The starting design is an antibody Fv that sits against a rhodanese-like domain-containing protein from Lachnospiraceae, with VL mostly covering a helical surface and VH reaching the loops beside it. All structures and binding effects described here are computed, not measured.

Target sequence: MRFETISANELDFYINNNNYLIVDLREEEDYVKSHITGAIYMDYDLIESNSIELPSNKIIILYCDRGGLSLMAAKKMSVMGYRTISVVGGFNSYHGKNLT

Starting design: VH: DVQLQESGPSLVKPSQTLSLTCSVTGDSVTRGLWSWIRKFPGNRLEYMGYVRSDGETYYNPSLKSRISITRDTSKNQYYLDLNSVTTEDTATYYCANTAKGYWGQGTLVTVSA VL: DIVLTQSPATLSVTPGNSVSLSCRASQSIEDFLHWYQQKSHESPRLLIKYASTRVSGIPSRFSGSGSGTDFTLSINSVETEDFGMYFCQQLDDEPFTFGGGTKLEIK

Predicted structure:
Amino acid sequence: MRFETISANELDFYINNNNYLIVDLREEEDYVKSHITGAIYMDYDLIESNSIELPSNKIIILYCDRGGLSLMAAKKMSVMGYRTISVVGGFNSYHGKNLT
Amino acid sequence: DVQLQESGPSLVKPSQTLSLTCSVTGDSVTRGLWSWIRKFPGNRLEYMGYVRSDGETYYNPSLKSRISITRDTSKNQYYLDLNSVTTEDTATYYCANTAKGYWGQGTLVTVSA
Amino acid sequence: DIVLTQSPATLSVTPGNSVSLSCRASQSIEDFLHWYQQKSHESPRLLIKYASTRVSGIPSRFSGSGSGTDFTLSINSVETEDFGMYFCQQLDDEPFTFGGGTKLEIK
Repeated sequence: MRFETISANELDFYINNNNYLIVDLREEEDYVKSHITGAIYMDYDLIESNSIELPSNKIIILYCDRGGLSLMAAKKMSVMGYRTISVVGGFNSYHGKNLT
Repeated sequence: DVQLQESGPSLVKPSQTLSLTCSVTGDSVTRGLWSWIRKFPGNRLEYMGYVRSDGETYYNPSLKSRISITRDTSKNQYYLDLNSVTTEDTATYYCANTAKGYWGQGTLVTVSA
Repeated sequence: DIVLTQSPATLSVTPGNSVSLSCRASQSIEDFLHWYQQKSHESPRLLIKYASTRVSGIPSRFSGSGSGTDFTLSINSVETEDFGMYFCQQLDDEPFTFGGGTKLEIK
């Protein structure tokens, strides 16, 4: 496997770490309402169209609502040459304080 | 526009090392997943392996320890070495980034005494 | 290794007719399947990625469908430039194996 998974409760270890980029794959309105601190919004469809331009020197952490979509995204992006991590349980399983 | 170009010998003797170069223009070998694929007589394609953006490699177990894929980021090139070749290694060799649909023109390598 | 079985091996068609090419995987690969066209003396050309997403610049007469183990490439109203070899490739797990190909030829 060329990608990894973490639990949602591990996510705080990665916030404010310049080696990682956190990507929110939920709907844009959900992102605007509340998201993990430092996360950027990205439309999943950009992955399948090969239209993403993310830093190649960062490890990409992806989350969605429940972890299913982000697991698919992490796997597809790993085929594109990214190092990726998917958040098991997604945003719905995150109970920490790092929300914006 | 992205272009990939294979270069290297067209004839290699059994037991020698087959060495090929892929020259990439229009994109960087430090981004993406850069592969070697070969096509045997009879149209069978075999995925040989890749080098990833961070330098990590994957090699098809069918090639055992005979294969090495390396890169030189300053030249924007990546390489295939296949050791201890036999006539069964005769094929057209392609460099490719299959996620993006980039393929070289292919180079026929014949392994013959 | 994940085995991809393409059928038929050869498909003869009169230009203007429509065809479907099959690719079947030995285990579920979800939507991790690409379709290629390869004409004589040319490199493979990516047509469809992830089972159904047509690559920019590929004519709309090409479409892909399926998920899991059964996948189909459809060509509506085949044109003379469409004749050649068609391969599927899975990208679910290394090695990223290919099918044996379908030759599309003029009837």

Numbering runs sequentially along each chain. Binder residues carry a VH or VL label, and unlabelled residues belong to the target.

VH L33, VH A99 and VL L91 gather around the target's V79, while VL F32 and VL Y50 lie against K76 and its neighbours. Around them, VL D31, VL D92 and VL E94 form salt bridges with K76, K75 and R2, respectively. Each step modifies the template, meaning the best design so far.

## Step 1: VH R52->G and VL F32->Y

VH R52 rests on G81, near the like charges of R2 and R83, and VL F32 touches M72, K75 and K76. For this double variant, the predicted strength of binding shrinks, so the template stays.

Glycine hardly reaches the target. Tyrosine trades M72 for V79 and hydrogen-bonds to the K76 backbone, while contacts with M80 and the E48 backbone disappear elsewhere. Either substitution could be responsible.

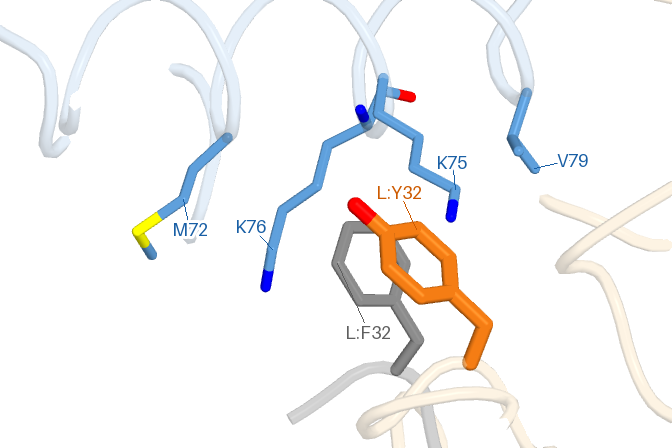
VL F32->Y beside M72, K75, K76 and V79, with the old side chain gray, the new one orange and target residues blue. Here and below, any dashes link polar atoms that lie close in one sampled model; the text goes by what most predictions agree on, which may be fewer bonds.

## Step 2: VH T30->S

VH T30 only grazes S56. Computationally, the binder carrying serine binds comparably to the template, which is retained. Serine makes no lasting contact, suggesting that the missing methyl group contributes little.

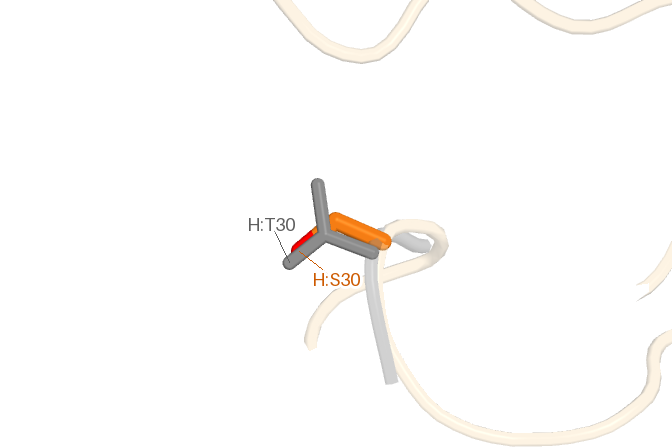
VH T30->S, with no target residue near enough to draw.

## Step 3: VL Y50->W

VL Y50 lies against E48 and K76. With tryptophan included, the binder is expected to outbind the template, and the substitution is carried forward.

The larger ring keeps both contacts and reaches V79 and M80, while VL D92 gains a backbone hydrogen bond to R2. A broader aromatic face probably covers this patch more fully.

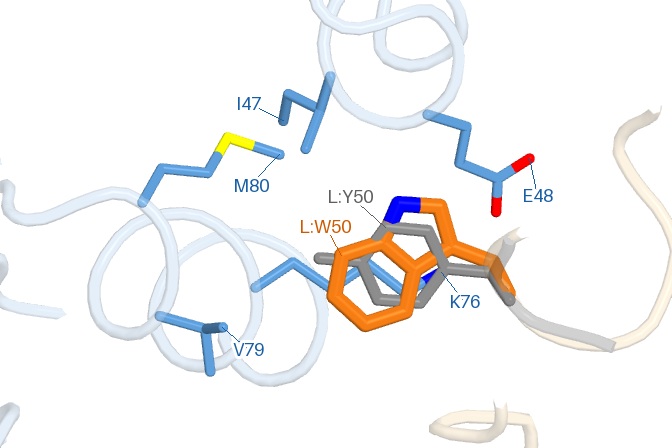
VL Y50->W among E48, K76, V79 and M80.

## Step 4: VL T53->R

VL T53 just brushes E48. For the arginine variant, predicted binding strength grows, making it the new template.

Arginine forms salt bridges with D45 and E48 and lies along E48 and S49. Bringing a long, positive side chain to this acidic patch apparently outweighs the contacts lost between VL W50 and both V79 and M80, and between VH R31 and S56.

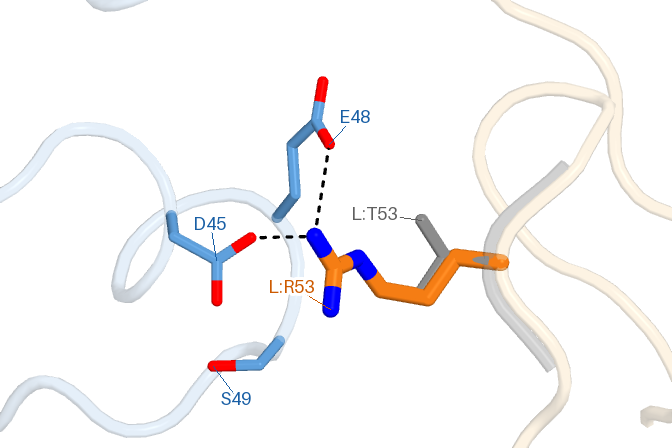
VL T53->R beside D45, E48 and S49.

## Step 5: VH S53->M

VH S53 hydrogen-bonds to the backbone of G81. In the calculations, the methionine version binds about as well as the template and is not adopted.

Methionine gives up that bond but nestles against S56, G81 and Y82. The added packing may roughly repay the lost polar interaction.

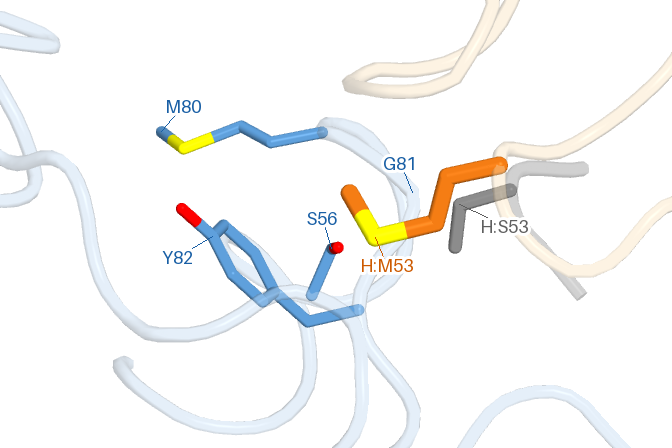
VH S53->M near S56, G81 and Y82.

## Step 6: VL D31->E and VL F32->Q

VL D31 pairs with K76 close to the like charge of E48, and VL F32 spans M72, K75 and K76. With both substitutions, the binder is predicted to underperform the template, so they are dropped.

Glutamate preserves the salt bridge and adds packing against M72 and K76, but glutamine touches only K76. Losing the hydrophobic ring is a plausible cause, though the pair does not isolate it.

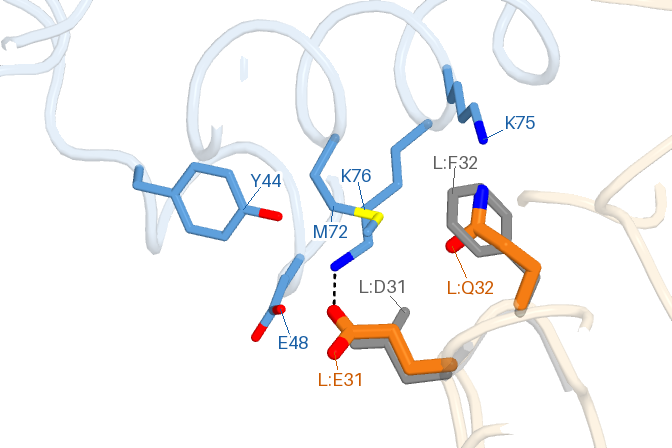
VL D31->E and VL F32->Q with E48, M72, K75 and K76.

## Step 7: VL W50->Y

In the current template, VL W50 contacts E48 and K76 and hydrogen-bonds to the E48 backbone. When tyrosine returns, modelled binding weakens, so tryptophan stays.

Tyrosine touches both residues but misses the hydrogen bond. Tryptophan's advantage may therefore combine ring size with a well-placed NH donor.

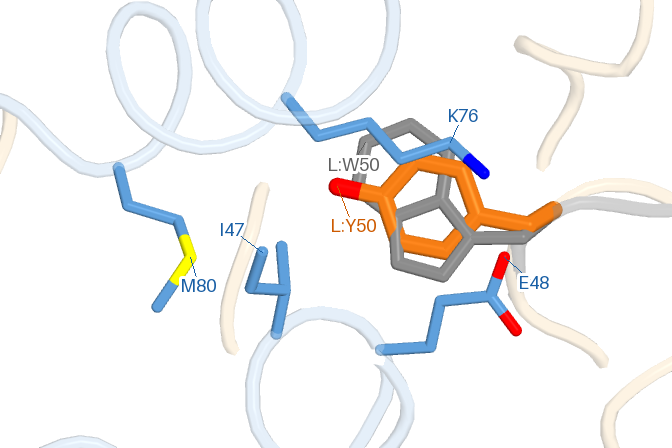
VL W50->Y beside I47, E48, K76 and M80.

## Step 8: VL E94->D and VL F96->W

VL E94 forms a salt bridge with R2, while VL F96 skims R2 and V79. Computationally, the binder carrying both substitutions matches the template, and neither is kept.

Aspartate holds the bridge, and tryptophan settles against R2 and V79. Losses elsewhere, including a salt bridge from VL E30 to K75, may cancel the extra packing.

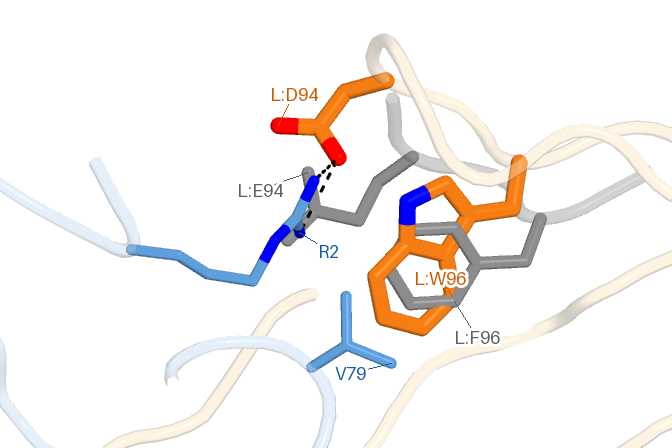
VL E94->D and VL F96->W next to R2 and V79.

## Step 9: VL F32->L

VL F32 covers M72, K75 and K76. With leucine in its place, the binder is expected to track the template closely, and the template is unchanged.

Leucine retains M72 and K76, although salt bridges to K75 and R2 lapse elsewhere. A hydrophobic side chain seems sufficient here, even without a ring.

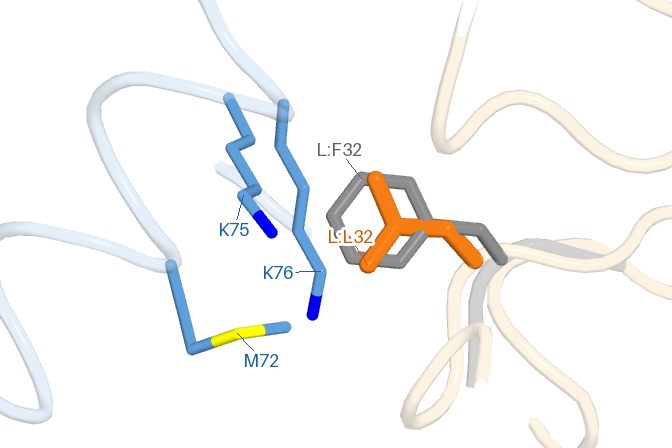
VL F32->L against M72, K75 and K76.

## Step 10: VL W50->D

VL W50 rests on E48 and K76 and bonds to the E48 backbone. For the aspartate variant, predicted binding strength falls sharply, and it is set aside.

Aspartate gains a salt bridge with K76 but puts negative charge beside E48, and VL R53 loses its bridge to D45. One new ion pair probably cannot make up for that repulsion and the missing ring.

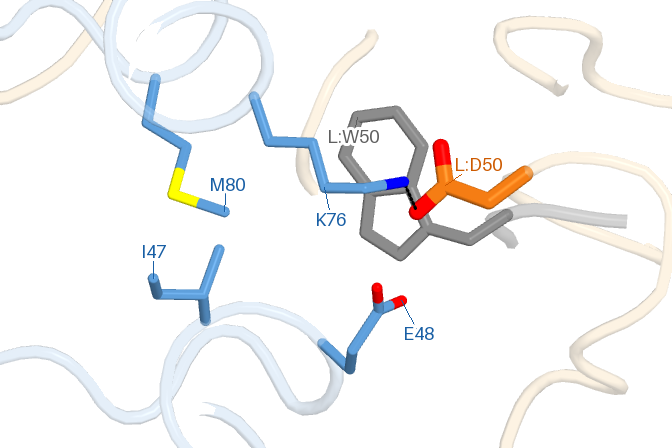
VL W50->D near I47, E48, K76 and M80.

## Step 11: VH R52->T and VL W50->R

VH R52 leans on G81, and VL W50 on E48 and K76. Computationally, this variant binds far less favorably than the template and is discarded.

No reliable bound arrangement emerges, so contacts cannot explain the result. Losing tryptophan is a suspect given the earlier steps, but the VH substitution may contribute.

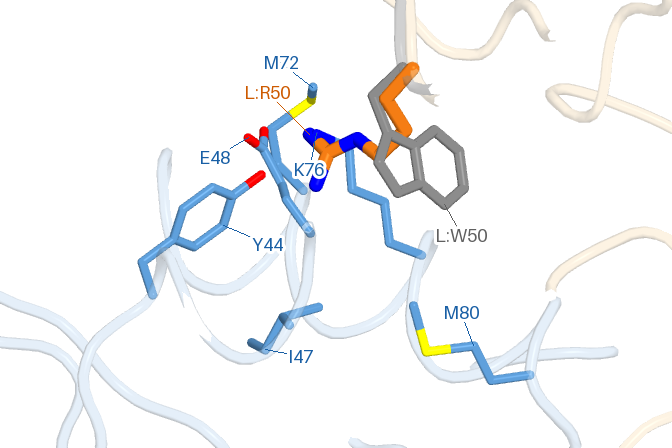
VL W50->R laid onto the template's pose, near Y44, E48, M72 and K76.

## Step 12: VH S53->M and VH T98->I

VH S53 bonds to the G81 backbone, whereas VH T98 has no stable target contact. With both substitutions included, the binder is predicted to outbind the template and takes its place.

Methionine again meets S56, G81 and Y82, and isoleucine joins the hydrophobic cluster around V79. Since methionine alone made little difference, the gain likely comes from isoleucine, either independently or in partnership with it.

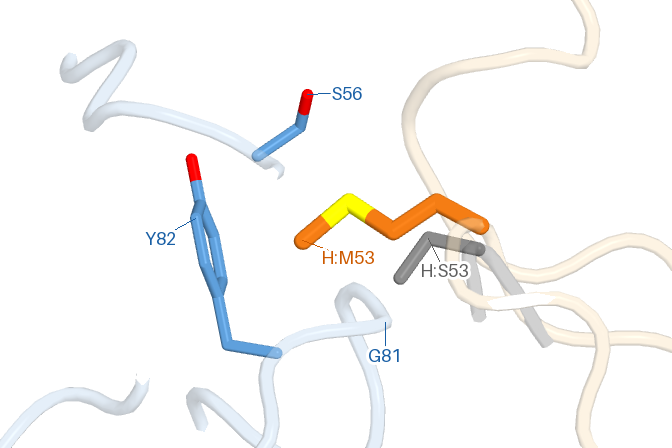
VH S53->M alongside S56, G81 and Y82.

## Step 13: VH Y50->W and VL W50->R

VH Y50 touches M1, while VL W50 holds E48 and K76. For this pair, modelled binding strength drops steeply, and the template stands.

The pose is too uncertain to assign new contacts. The shared VL W50->R substitution suggests a common cause with step 11, although it is not tested alone.

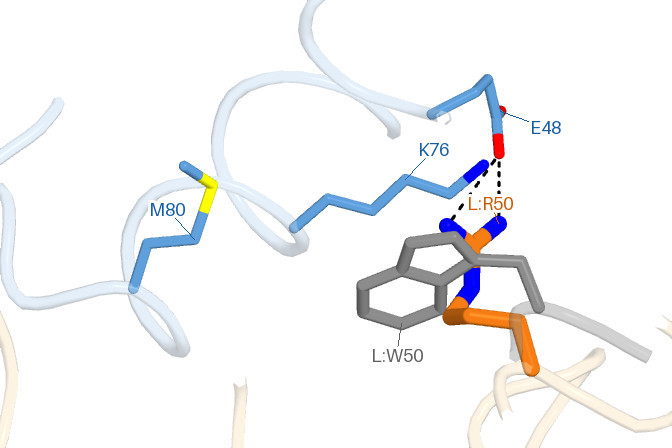
VL W50->R with E48, K76 and M80.

## Step 14: VL W50->H

VL W50 supplies packing against E48 and K76, plus its backbone hydrogen bond. In the calculations, the histidine version binds much more weakly than the template and is not kept.

Histidine preserves these contacts and even adds a hydrogen bond to E48, but VL R53 loses its salt bridge to that residue. The smaller ring may bury less surface and disturb its neighbour, so the backbone bond alone appears insufficient.

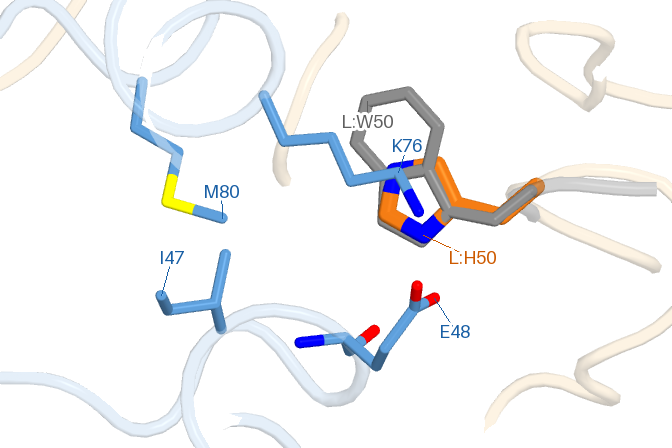
VL W50->H among I47, E48, K76 and M80.

## Step 15: VH G32->P

VH G32 makes only glancing contact with M80 and G81. With proline there, the binder is expected to underperform the template, so glycine remains.

Proline touches the same residues just as lightly, and the contacts do not explain the decline. Its rigid backbone may strain the loop.

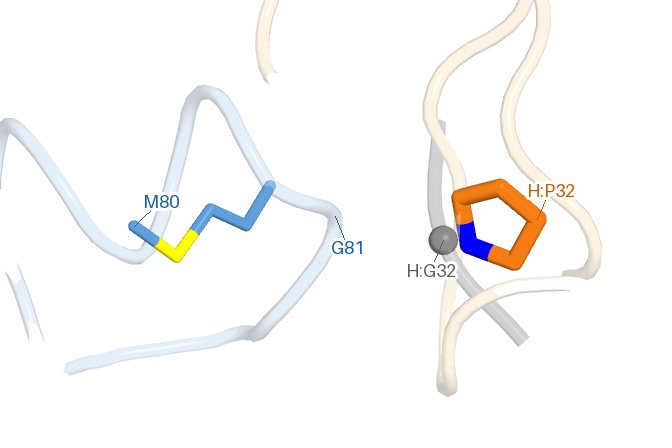
VH G32->P near M80 and G81.

## Step 16: VH R52->F and VL W50->E

VH R52 sits on G81 near the positive R83, and VL W50 engages E48 and K76. For this variant, predicted binding strength shrinks greatly, leaving the template in place.

There is no dependable pose to interpret. Glutamate might be repelled by E48, as proposed for aspartate, but the two substitutions cannot be separated.

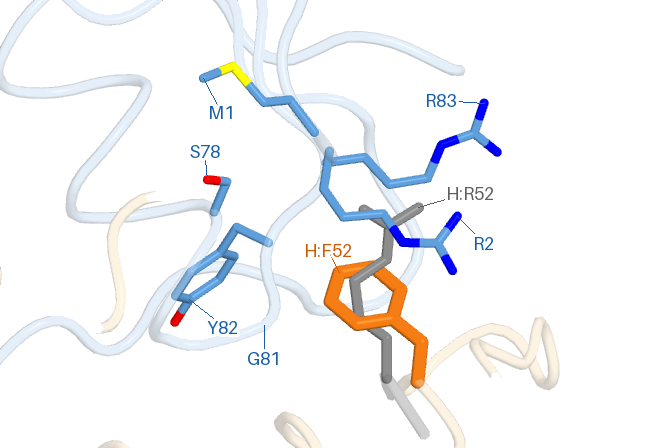
VH R52->F near M1, R2, G81, Y82 and R83.

## The resulting design

The best design comes from step 12 and carries VL Y50->W, VL T53->R, VH S53->M and VH T98->I. Its predicted binding is far better than that of the starting design, and its interface is modelled with confidence.

Final design: VH: DVQLQESGPSLVKPSQTLSLTCSVTGDSVTRGLWSWIRKFPGNRLEYMGYVRMDGETYYNPSLKSRISITRDTSKNQYYLDLNSVTTEDTATYYCANIAKGYWGQGTLVTVSA VL: DIVLTQSPATLSVTPGNSVSLSCRASQSIEDFLHWYQQKSHESPRLLIKWASRRVSGIPSRFSGSGSGTDFTLSINSVETEDFGMYFCQQLDDEPFTFGGGTKLEIK

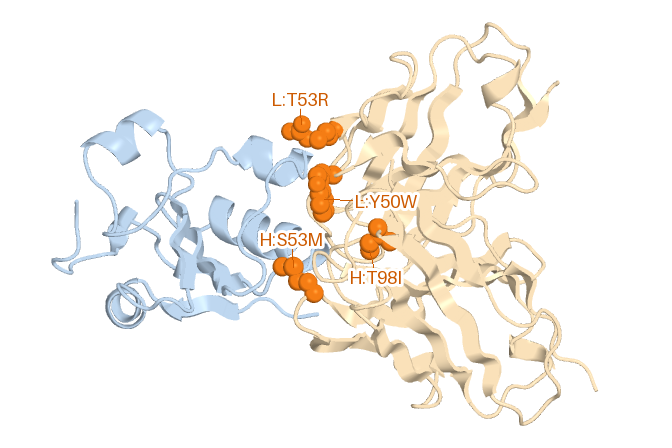
The whole final complex, with the target pale blue, the binder pale orange and side chains that differ from the start as orange spheres.

## What this target wants

The predictions favor tryptophan at VL 50, where a broad, neutral ring lies against E48 and K76 and bonds to the E48 backbone. Next to it, they favor arginine at VL 53 to reach the acidic D45 and E48. Aspartates at VL 31 and VL 92 complement K76 and K75 in the final model.

The nonpolar surface appears to want hydrophobic partners: phenylalanine or leucine at VL 32, and isoleucine at VH 98 joining VH L33, VH A99 and VL L91 around V79. Methionine at VH 53 accompanies that isoleucine but shows no clear benefit alone.

Above all, the predictions argue against smaller or charged residues at VL 50, even when they offer a new salt bridge or hydrogen bond. They also disfavor proline at VH 32 and, less certainly because the evidence comes from paired substitutions, more polar side chains at VL 32.